The target is a DUF2490 domain-containing protein from Tenacibaculum, or possibly one domain of it.

Target sequence: MTKRTYLYLLFSFYFAVGVGQNEWAGGWLPKFNISKKIAPTYKWVAGIETREEITTEPLMASHQLLDISNYFSVQIGANSRLNIGYIIRFKGEDVIHRSTQQFNCTSIYANYKLAHRFAVEQFFQKNKNPQYRGRYRLTFEKALNGDKIDVKEWYFKGANEYLYQFNARDFEIRIVPSMGYLWNKNNKIEFGLDYRLAKVGKENTSQNIWFRTTWYFTIQ

Starting nanobody, numbered sequentially along the chain: DVQLVESGGGLVQPGGSLRLSCAASGDTFSIQLMGWYRQAPGKQRELVATINVGGSTDYADSVKGRFTISRDNAKNTVYLQMNSLRPEDTAVYYCNAKGLDQLGTWYSYWGQGTLVTVSS

Co-folded model of the target and the binder:
């Protein structure tokens, strides 16, 4: 498969998703993460992410939400971590609070990595009942220029995630192919296409596609 | 940082055996994969064998059935048992350890190497 064929397939997928709807549902998800090892097995991670919806008739960009997140992470084994997170989402006039507990397990091979994330989430909002969600993500990551990712090198990352909202009994699937670039020891940048199939098996099943850009920075 | 010290290299006749050892020290808690590479004169460094924290192993085709990698977690040490050695196994053998850094990228550390010579 040639580079032009690859690019054409990507464009064809993008157009197929957009043309299948009266209004195109998708946009841009810029994110910045900062992390610091605060003790030998403890890490702090903070982040900011926005959601910018882009429509096509008319062509417009609109801000949807802002997430501010904090996580504390403890390594409990050579390949496993426990995380506790707190996220505040600003969505118009609404403020939504989320607490989350995660278990991460990673397997490294000679030239690729598999990572599993199991998480439960609790959502709280003024004058609304709490909402609960479980999720599982499998991530594949492969070095493109040898047996590891070196500085100034690209890598591939693909994620497949399943989400279940317990209150509404909604099931969601996410598929996120990405390319990343290790700029230096403290900075890497990822670009991804985040495809989401929401409310699977229901009459109001919906699809979204988001362009993700993520900057990861670590404090030494 | 992680420091890796290889030992067990030497001169052996064809058909003989050697056991290489690689002891890891320093920040070893996060090491997820250890393995052996070799580099013969005038050739590129090639993978020989790996072992992950779960004990899963992988071998180069040229050494399958002759070499065995194993790990002692209590000592942070990995071993390479080399049996039925051939002249083409002559190389400097390097220990390698891989783990994840704070960005979730792989770090890799190398030992200084130990020479294995197979000749009569």
């Amino acid at each position: 498969m040639t580079k032009r064929t690859y690019l054409y397939l990507l464009f064809s997928f993008y157009f197929a998703v957009g043309v299948g709807q009266n209004e195109w549902a998708g946009g841009w998800l810029p994110k910045f993460n900062i992390s610091k090892k605060i003790a030998p097995t403890y890490k702090w991670v903070a982040g900011i992410e926005t959601r910018e919806e882009i429509t096509t008739e008319p062509l417009m960009a609109s801000h949807q939400l802002l997430d501010i997140s904090n996580y504390f992470s403890v390594q409990i084994g050579a390949n496993s971590r426990l995380n506790i997170g707190y996220i505040i989402r600003f969505k118009g006039e609404d403020v939504i609070h989320r607490s989350t507990q995660q278990f991460n397990c990673t397997s490294i091979y000679a030239n690729y990595k598999l990572a599993h994330r199991f998480a439960v989430e609790q959502f709280f909002q003024k004058n609304k009942n709490p909402q609960y969600r479980g999720r599982y993500r499998l991530t594949f990551e492969k070095a493109l220029n040898g047996d590891k990712i070196d500085v100034k090198e690209w890598y591939f990352k693909g994620a497949n995630e399943y989400l279940y909202q317990f209150n509404a009994r909604d099931f969601e699937i996410r598929i996120v192919p990405s390319m990343g670039y290790l700029w230096n020891k403290n900075n890497k940048i990822e670009f991804g296409l985040d495809y989401r199939l929401a409310k699977v098996g229901k009459e109001n099943t919906s699809q979204n596609i988001w362009f993700r850009t993520t900057w990861y920075f670590t404090i030494q | 940082d992680v420091q890796l010290v290889e030992s067990g290299g030497g001169l052996v006749q064809p058909g003989g055996s050697l056991r290489l050892s690689c002891a890891a020290s320093g920040d070893t808690f996060s090491i997820q994969l250890m393995g052996w590479y070799r580099q013969a004169p005038g050739k590129q460094r090639e993978l020989v064998a790996t072992i992950n924290v779960g004990g899963s192993t992988d071998y180069a085709d040229s050494v399958k059935g002759r070499f065995t990698i194993s790990r002692d977690n209590a000592k942070n040490t990995v071993y390479l048992q080399m049996n039925s050695l051939r002249p083409e196994d002559t190389a400097v053998y390097y220990c390698n350890a891989k783990g994840l850094d704070q960005l979730g990228t792989w770090y890799s550390y190398w030992g200084q190497g130990t020479l294995v010579t197979v000749s009569s």

All structures and binding outcomes here are predictions from modelled complexes, not measurements.

The first mutant changes Leu103 to Ile and Thr105 to Ile, both in the binder's CDR3. Leu103 rests against target Asn186, Asn187, Lys188, Tyr216 and Thr218, with a backbone hydrogen bond to Lys188, while Thr105 only grazes target Leu182 and Lys188. The calculation favors this mutant, which becomes the parent, the design we mutate next. Ile103 keeps the hydrogen bond but loses Tyr216. Ile105 settles against target Ile149, Leu182 and Lys188, and binder Gln32 gains a hydrogen bond to target Thr106. A greasier side chain plausibly suits that hydrophobic patch, though the two mutations share the credit.

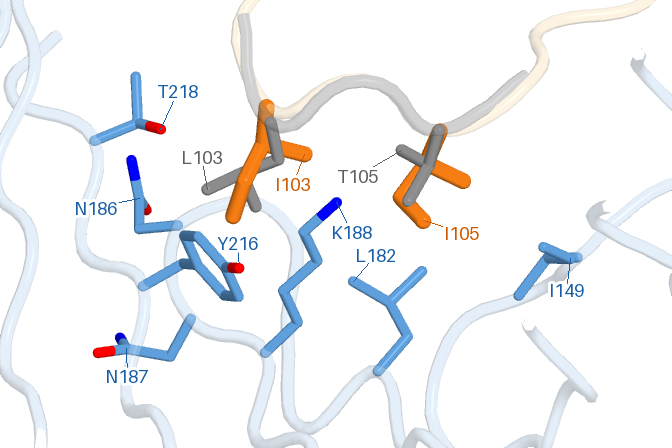
Leu103 to Ile and Thr105 to Ile near target Ile149, Leu182 and Lys188, with old side chains gray, new ones orange and target residues blue. In every panel, a dashed line is a polar contact in that particular model; the description keeps to bonds found in a majority of the models.

Next we change Gln32 to Asn in CDR1 and return Ile103 to Leu. Gln32 hydrogen-bonds to target Thr106 and the Ala78 backbone and touches Asn79 and Ile108; Ile103 lies along target Asn186 to Lys188. Binding is predicted to diminish sharply. The model cannot place this binder reliably, so no contacts explain the result. We keep the parent.

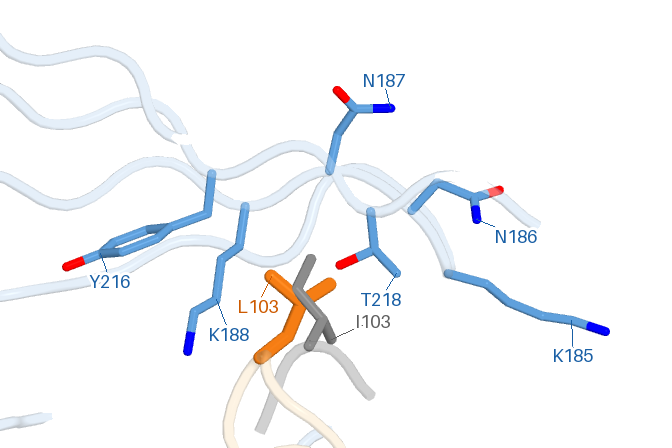
Ile103 to Leu beside target Asn186, Lys188 and Tyr216.

Now take Phe29 to Trp in CDR1 and Ser108 to Glu in CDR3. Phe29 lies on target Gln75 and Gly77, and Ser108 meets target Lys148. The modelled interaction gets weaker. Trp29 touches target Thr41 and Gln75, and Glu108 forms a salt bridge with Lys148, but binder Gln32 loses its hydrogen bonds. The larger ring may shift CDR1, at a cost the new charge pair does not repay.

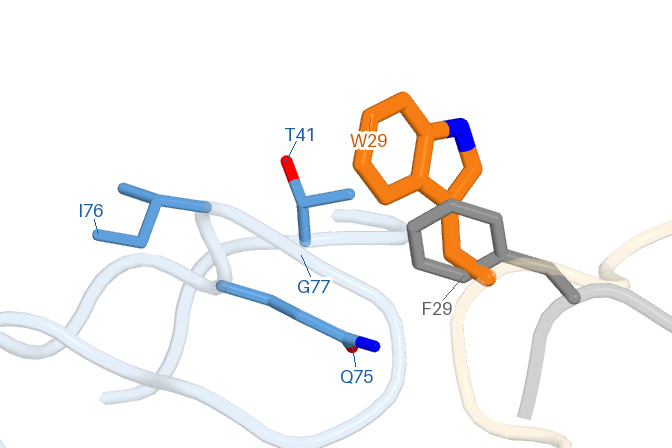
Phe29 to Trp near target Thr41, Gln75 and Gly77.

From the same parent, we try Phe29 to Ser and Ser30 to Val. This replaces the ring over target Gln75 and Gly77 and a neighbor that brushes Gln75 and Ala78. By the model, the mutant is less likely to bind. Neither new residue holds a steady contact, and binder Gln32 again loses its hydrogen bonds. Perhaps the phenyl ring helps seat the whole loop.

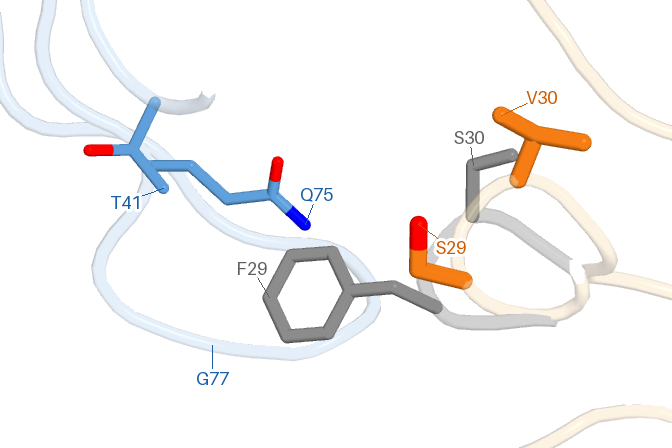
Phe29 to Ser and Ser30 to Val, with target Thr41, Gln75 and Gly77.

What about Ser30 to Phe with Ser108 to Ile? The first serine skims target Gln75 and Ala78, and the second touches target Lys148. This pair is strongly disfavored by the calculation, and no dependable binding geometry emerges. Bulky hydrophobic groups may fit poorly beside these largely polar neighbors.

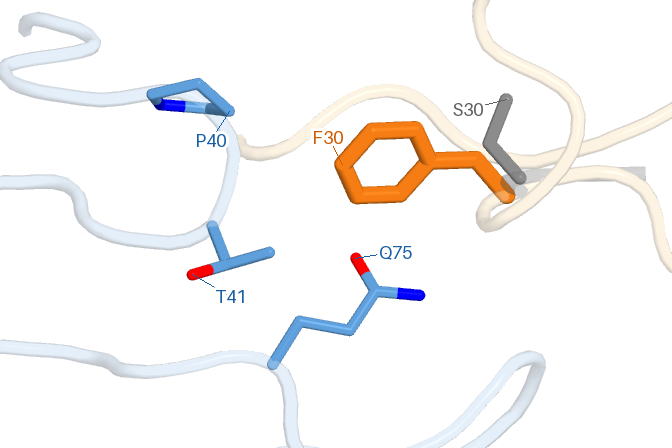
Ser30 to Phe near target Pro40, Thr41 and Gln75.

Within CDR1, we change Phe29 to Leu and Leu33 to Ile. Phe29 covers target Gln75 and Gly77, while Leu33 leans on target Ile108 and Tyr109. These mutations are predicted to impair binding severely, leaving the binder's position uncertain. Both residues stay hydrophobic, so shape may matter: one loses a flat ring, and the other now branches closer to the backbone.

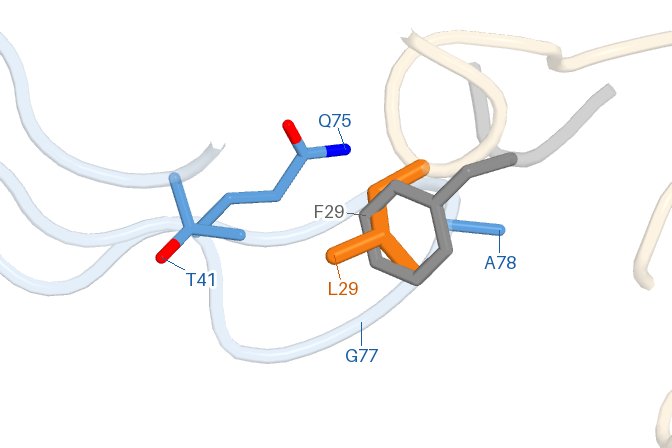
Phe29 to Leu beside target Gln75, Gly77 and Ala78.

Another mutant combines Leu33 to Phe with Tyr107 to Glu. Leu33 contacts target Ile108 and Tyr109, whereas Tyr107, in CDR3, hardly reaches target Lys148. The modelled interaction gets much weaker, with no trustworthy complex to inspect. Phenylalanine might crowd the space leucine fills, or the tyrosine might have supported its own loop.

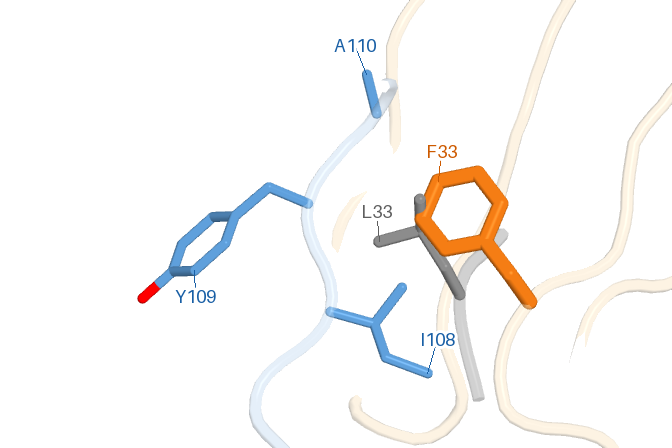
Leu33 to Phe next to target Ile108, Tyr109 and Ala110.

We turn to Ile31 to Val in CDR1 and Asn52 to Arg in CDR2. Ile31 has only a glancing contact with target Ala78, and Asn52 has no lasting contact. The model finds this mutant far less likely to bind and settles on no clear placement. The parent's contacts do not explain why.

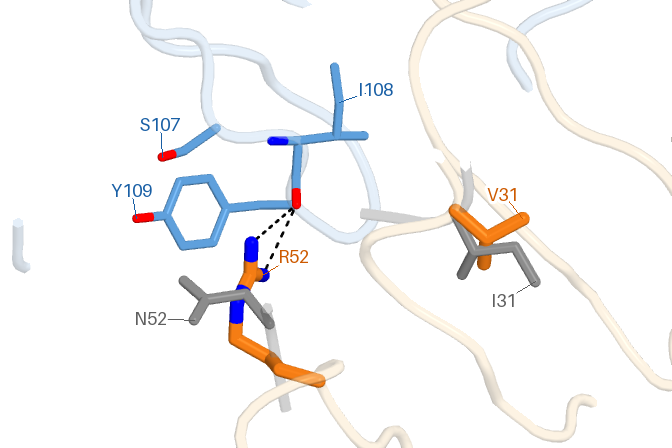
Asn52 to Arg and Ile31 to Val, with target Ser107, Ile108 and Tyr109.

Now consider Leu33 to Tyr with Ile105 to Gln. The leucine sits against target Ile108 and Tyr109, the isoleucine against target Ile149, Leu182 and Lys188. The calculation heavily disfavors the pair and yields no reliable arrangement. Both mutations bring polar groups to mostly hydrophobic contacts, which may be the cost.

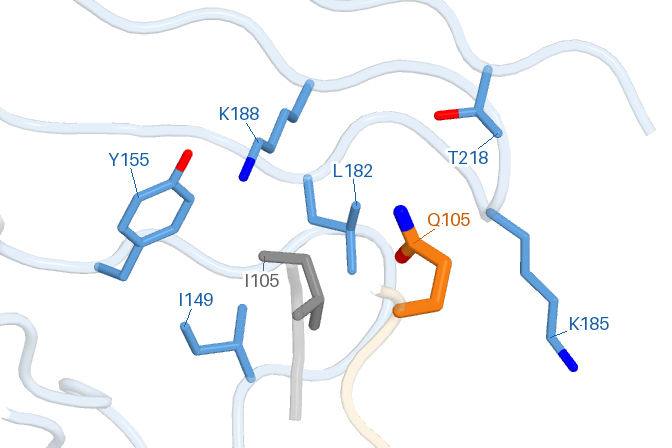
Ile105 to Gln, laid onto the parent's pose, near target Ile149, Leu182 and Lys188.

Next come Leu33 to Glu and Ser108 to Asn, replacing the binder's contacts with target Ile108 and Tyr109 and with target Lys148, respectively. Binding is predicted to diminish greatly, and the docking is again uncertain. Burying a charge against hydrophobic side chains is usually expensive. Still, branched, aromatic and charged replacements for Leu33 have all fared badly, suggesting a need for leucine's particular fit, although each had a partner mutation.

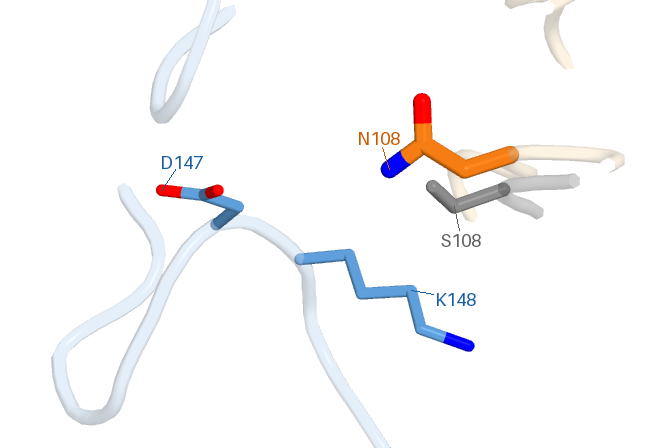
Ser108 to Asn beside target Asp147 and Lys148.

In CDR3, we pair Ile103 to Leu with Trp106 to Val. Ile103 touches target Asn186 to Lys188 and Thr218. Trp106 spreads across target Asn111 to Lys113, Glu141 to Ala143, Asp147 and Lys148. The mutations are predicted to improve binding, and this mutant becomes the parent. Leu103 regains target Tyr216, Val106 touches just target Ile108 and Lys113, and binder Gln102 hydrogen-bonds to target Thr218. Binder Lys98 gives up its salt bridge to target Asp147, and binder Ser108 leaves target Lys148. Removing a large ring from a charged surface may let the loop sit more comfortably, though we cannot separate that from the leucine's contribution.

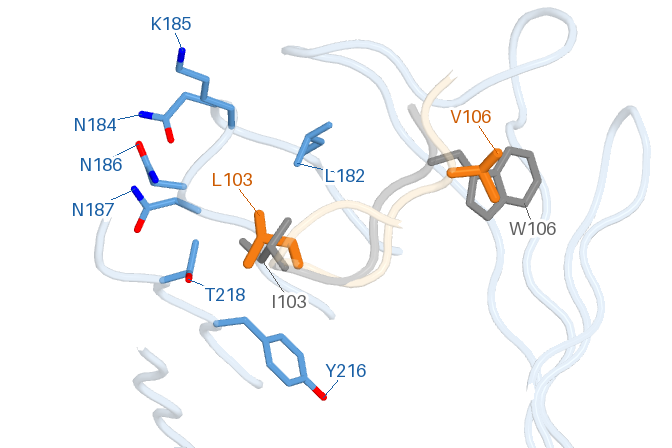
Ile103 to Leu and Trp106 to Val, with target Asn186, Asn187, Tyr216 and Thr218.

On this parent, we change Phe29 to Met and Lys98 to Val. Phe29 now touches target Thr41, Gln75 and Gly77, and Lys98, in CDR3, lies against target Ile108 and Ala110. The mutant is much less likely to bind, by the model, which offers no convincing complex. Flexible methionine may be a poor substitute for the ring, and valine lacks lysine's reach.

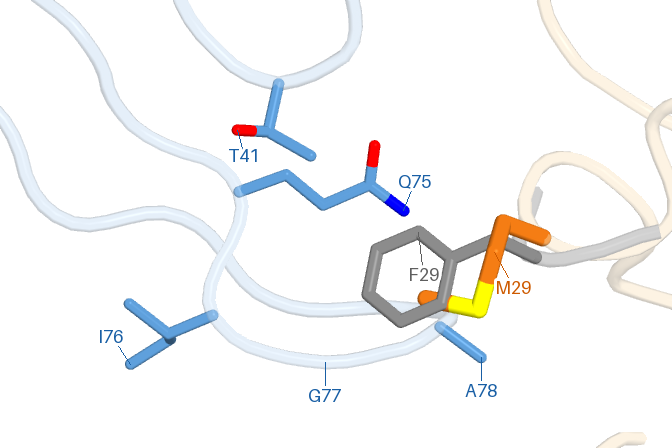
Phe29 to Met near target Thr41, Gln75 and Gly77.

Then we try Gly104 to Tyr and Ile105 to Trp. The backbone of Gly104 hydrogen-bonds to target Lys113, and Ile105 nestles among target Ile149, Tyr155 and Leu182. A large impairment of binding is predicted, without a well-defined pose. Adjacent aromatic rings could overcrowd this site, and the loop may need glycine's backbone freedom.

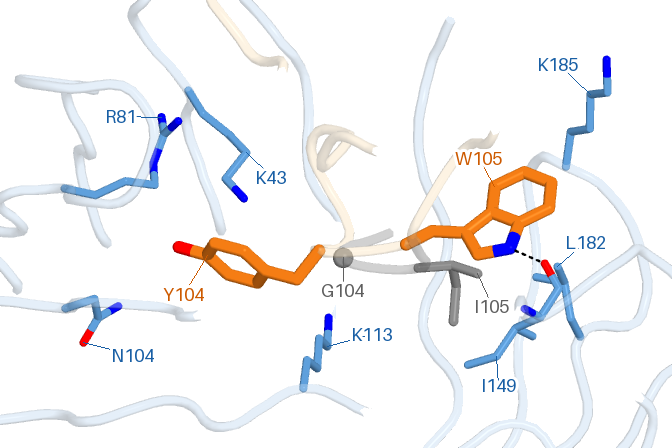
Gly104 to Tyr and Ile105 to Trp, with target Lys113, Ile149 and Leu182.

Now we change Gln32 to Ile and Ile105 to Gln. Gln32 hydrogen-bonds to target Ala78 and Thr106, while Ile105 contacts target Ile149, Tyr155 and Leu182. The modelled interaction gets weaker. Ile32 still touches target Ala78, Asn79 and Ile108, but its side chain cannot hydrogen-bond. Gln105 retains only Leu182, and binder Leu100 loses target Lys113. Each site seems to have received the chemistry that suits the other.

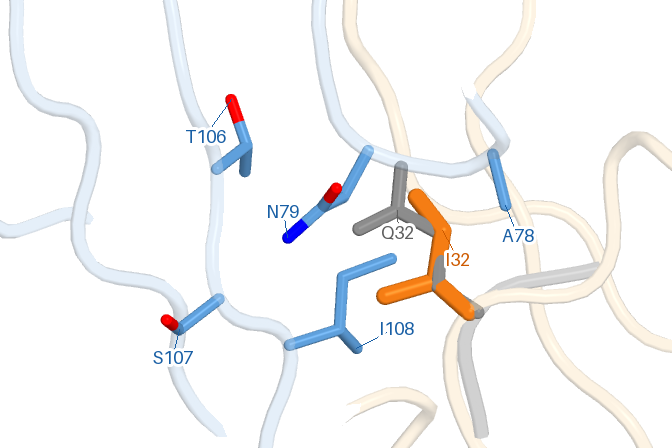
Gln32 to Ile among target Ala78, Asn79, Thr106 and Ile108.

Take Gln32 to Thr together with Leu103 to Thr. Gln32 bridges target Ala78 and Thr106, and Leu103 spans target Asn186 to Lys188, Tyr216 and Thr218. The calculation strongly disfavors this mutant and cannot position it with confidence. Threonine may be too short for the hydrogen bonds at one site and too small and polar to fill the other.

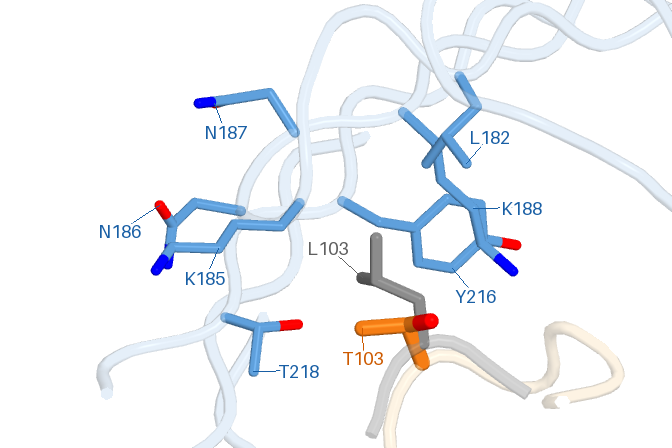
Leu103 to Thr near target Asn186, Lys188, Tyr216 and Thr218.

We also try Gln32 to Asn with Asp101 to Gly. Gln32 hydrogen-bonds to target Ala78 and Thr106, whereas Asp101, in CDR3, has no stable target contact. The pair is predicted to boost binding, and we keep both mutations. Asn32 hydrogen-bonds to the backbone of target Thr106 and Ile108. Gly101 makes no steady contact, while binder Ile105 loses target Ile149 and binder Val106 loses target Lys113. The shorter amide seems to match the strand's backbone, and glycine may relax CDR3. Yet Asn32 and Leu103 were strongly disfavored when Asp101 and Trp106 were present, so their value appears to depend on the rest of the binder.

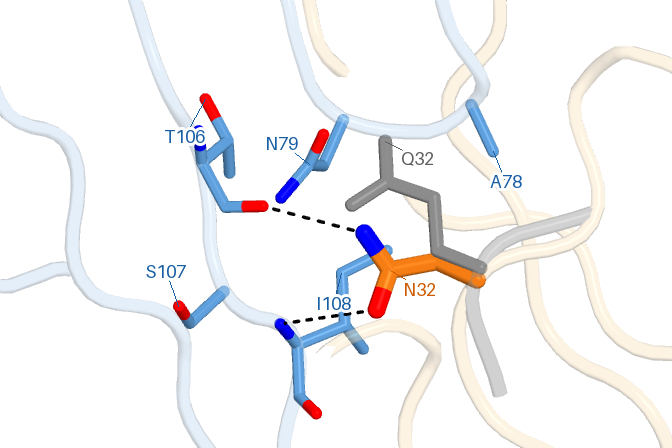
Gln32 to Asn beside target Ala78, Thr106, Ser107 and Ile108.

That mutant is the best design overall. It differs from the start by Gln32 to Asn, Asp101 to Gly, Thr105 to Ile and Trp106 to Val. The model finds it far more likely to bind than the start, with moderate confidence in the interface.

Final sequence: DVQLVESGGGLVQPGGSLRLSCAASGDTFSINLMGWYRQAPGKQRELVATINVGGSTDYADSVKGRFTISRDNAKNTVYLQMNSLRPEDTAVYYCNAKGLGQLGIVYSYWGQGTLVTVSS

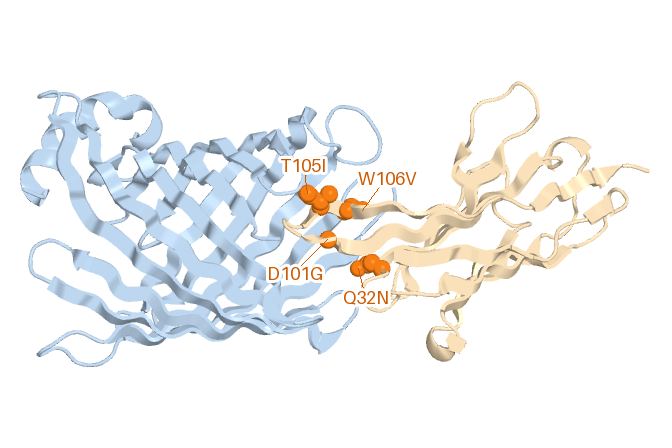
The final complex, with the target pale blue, the binder pale orange and side chains that differ from the start as orange spheres.

So what does this target want? The predictions favor a binder gathered around target Ile108, which binder Asn32, Leu33, Lys98, Leu100 and Val106 all touch. In CDR1, they favor phenylalanine at 29 over target Gln75 and Gly77, an amide at 32 for hydrogen bonding, and leucine at 33. In CDR3, they favor an aliphatic residue at 103 beside target Lys188 and Thr218, glycine at 104 with its backbone bonded to target Lys113, isoleucine at 105 against target Leu182, and the compact Gly101 and Val106.

They disfavor replacing Phe29 or Leu33, putting polar residues at 103 or 105, and crowding 104 and 105 with rings. Salt bridges to target Asp147 or Lys148 appear dispensable. Because every mutation came with a partner, these preferences are firmest for the combinations modelled.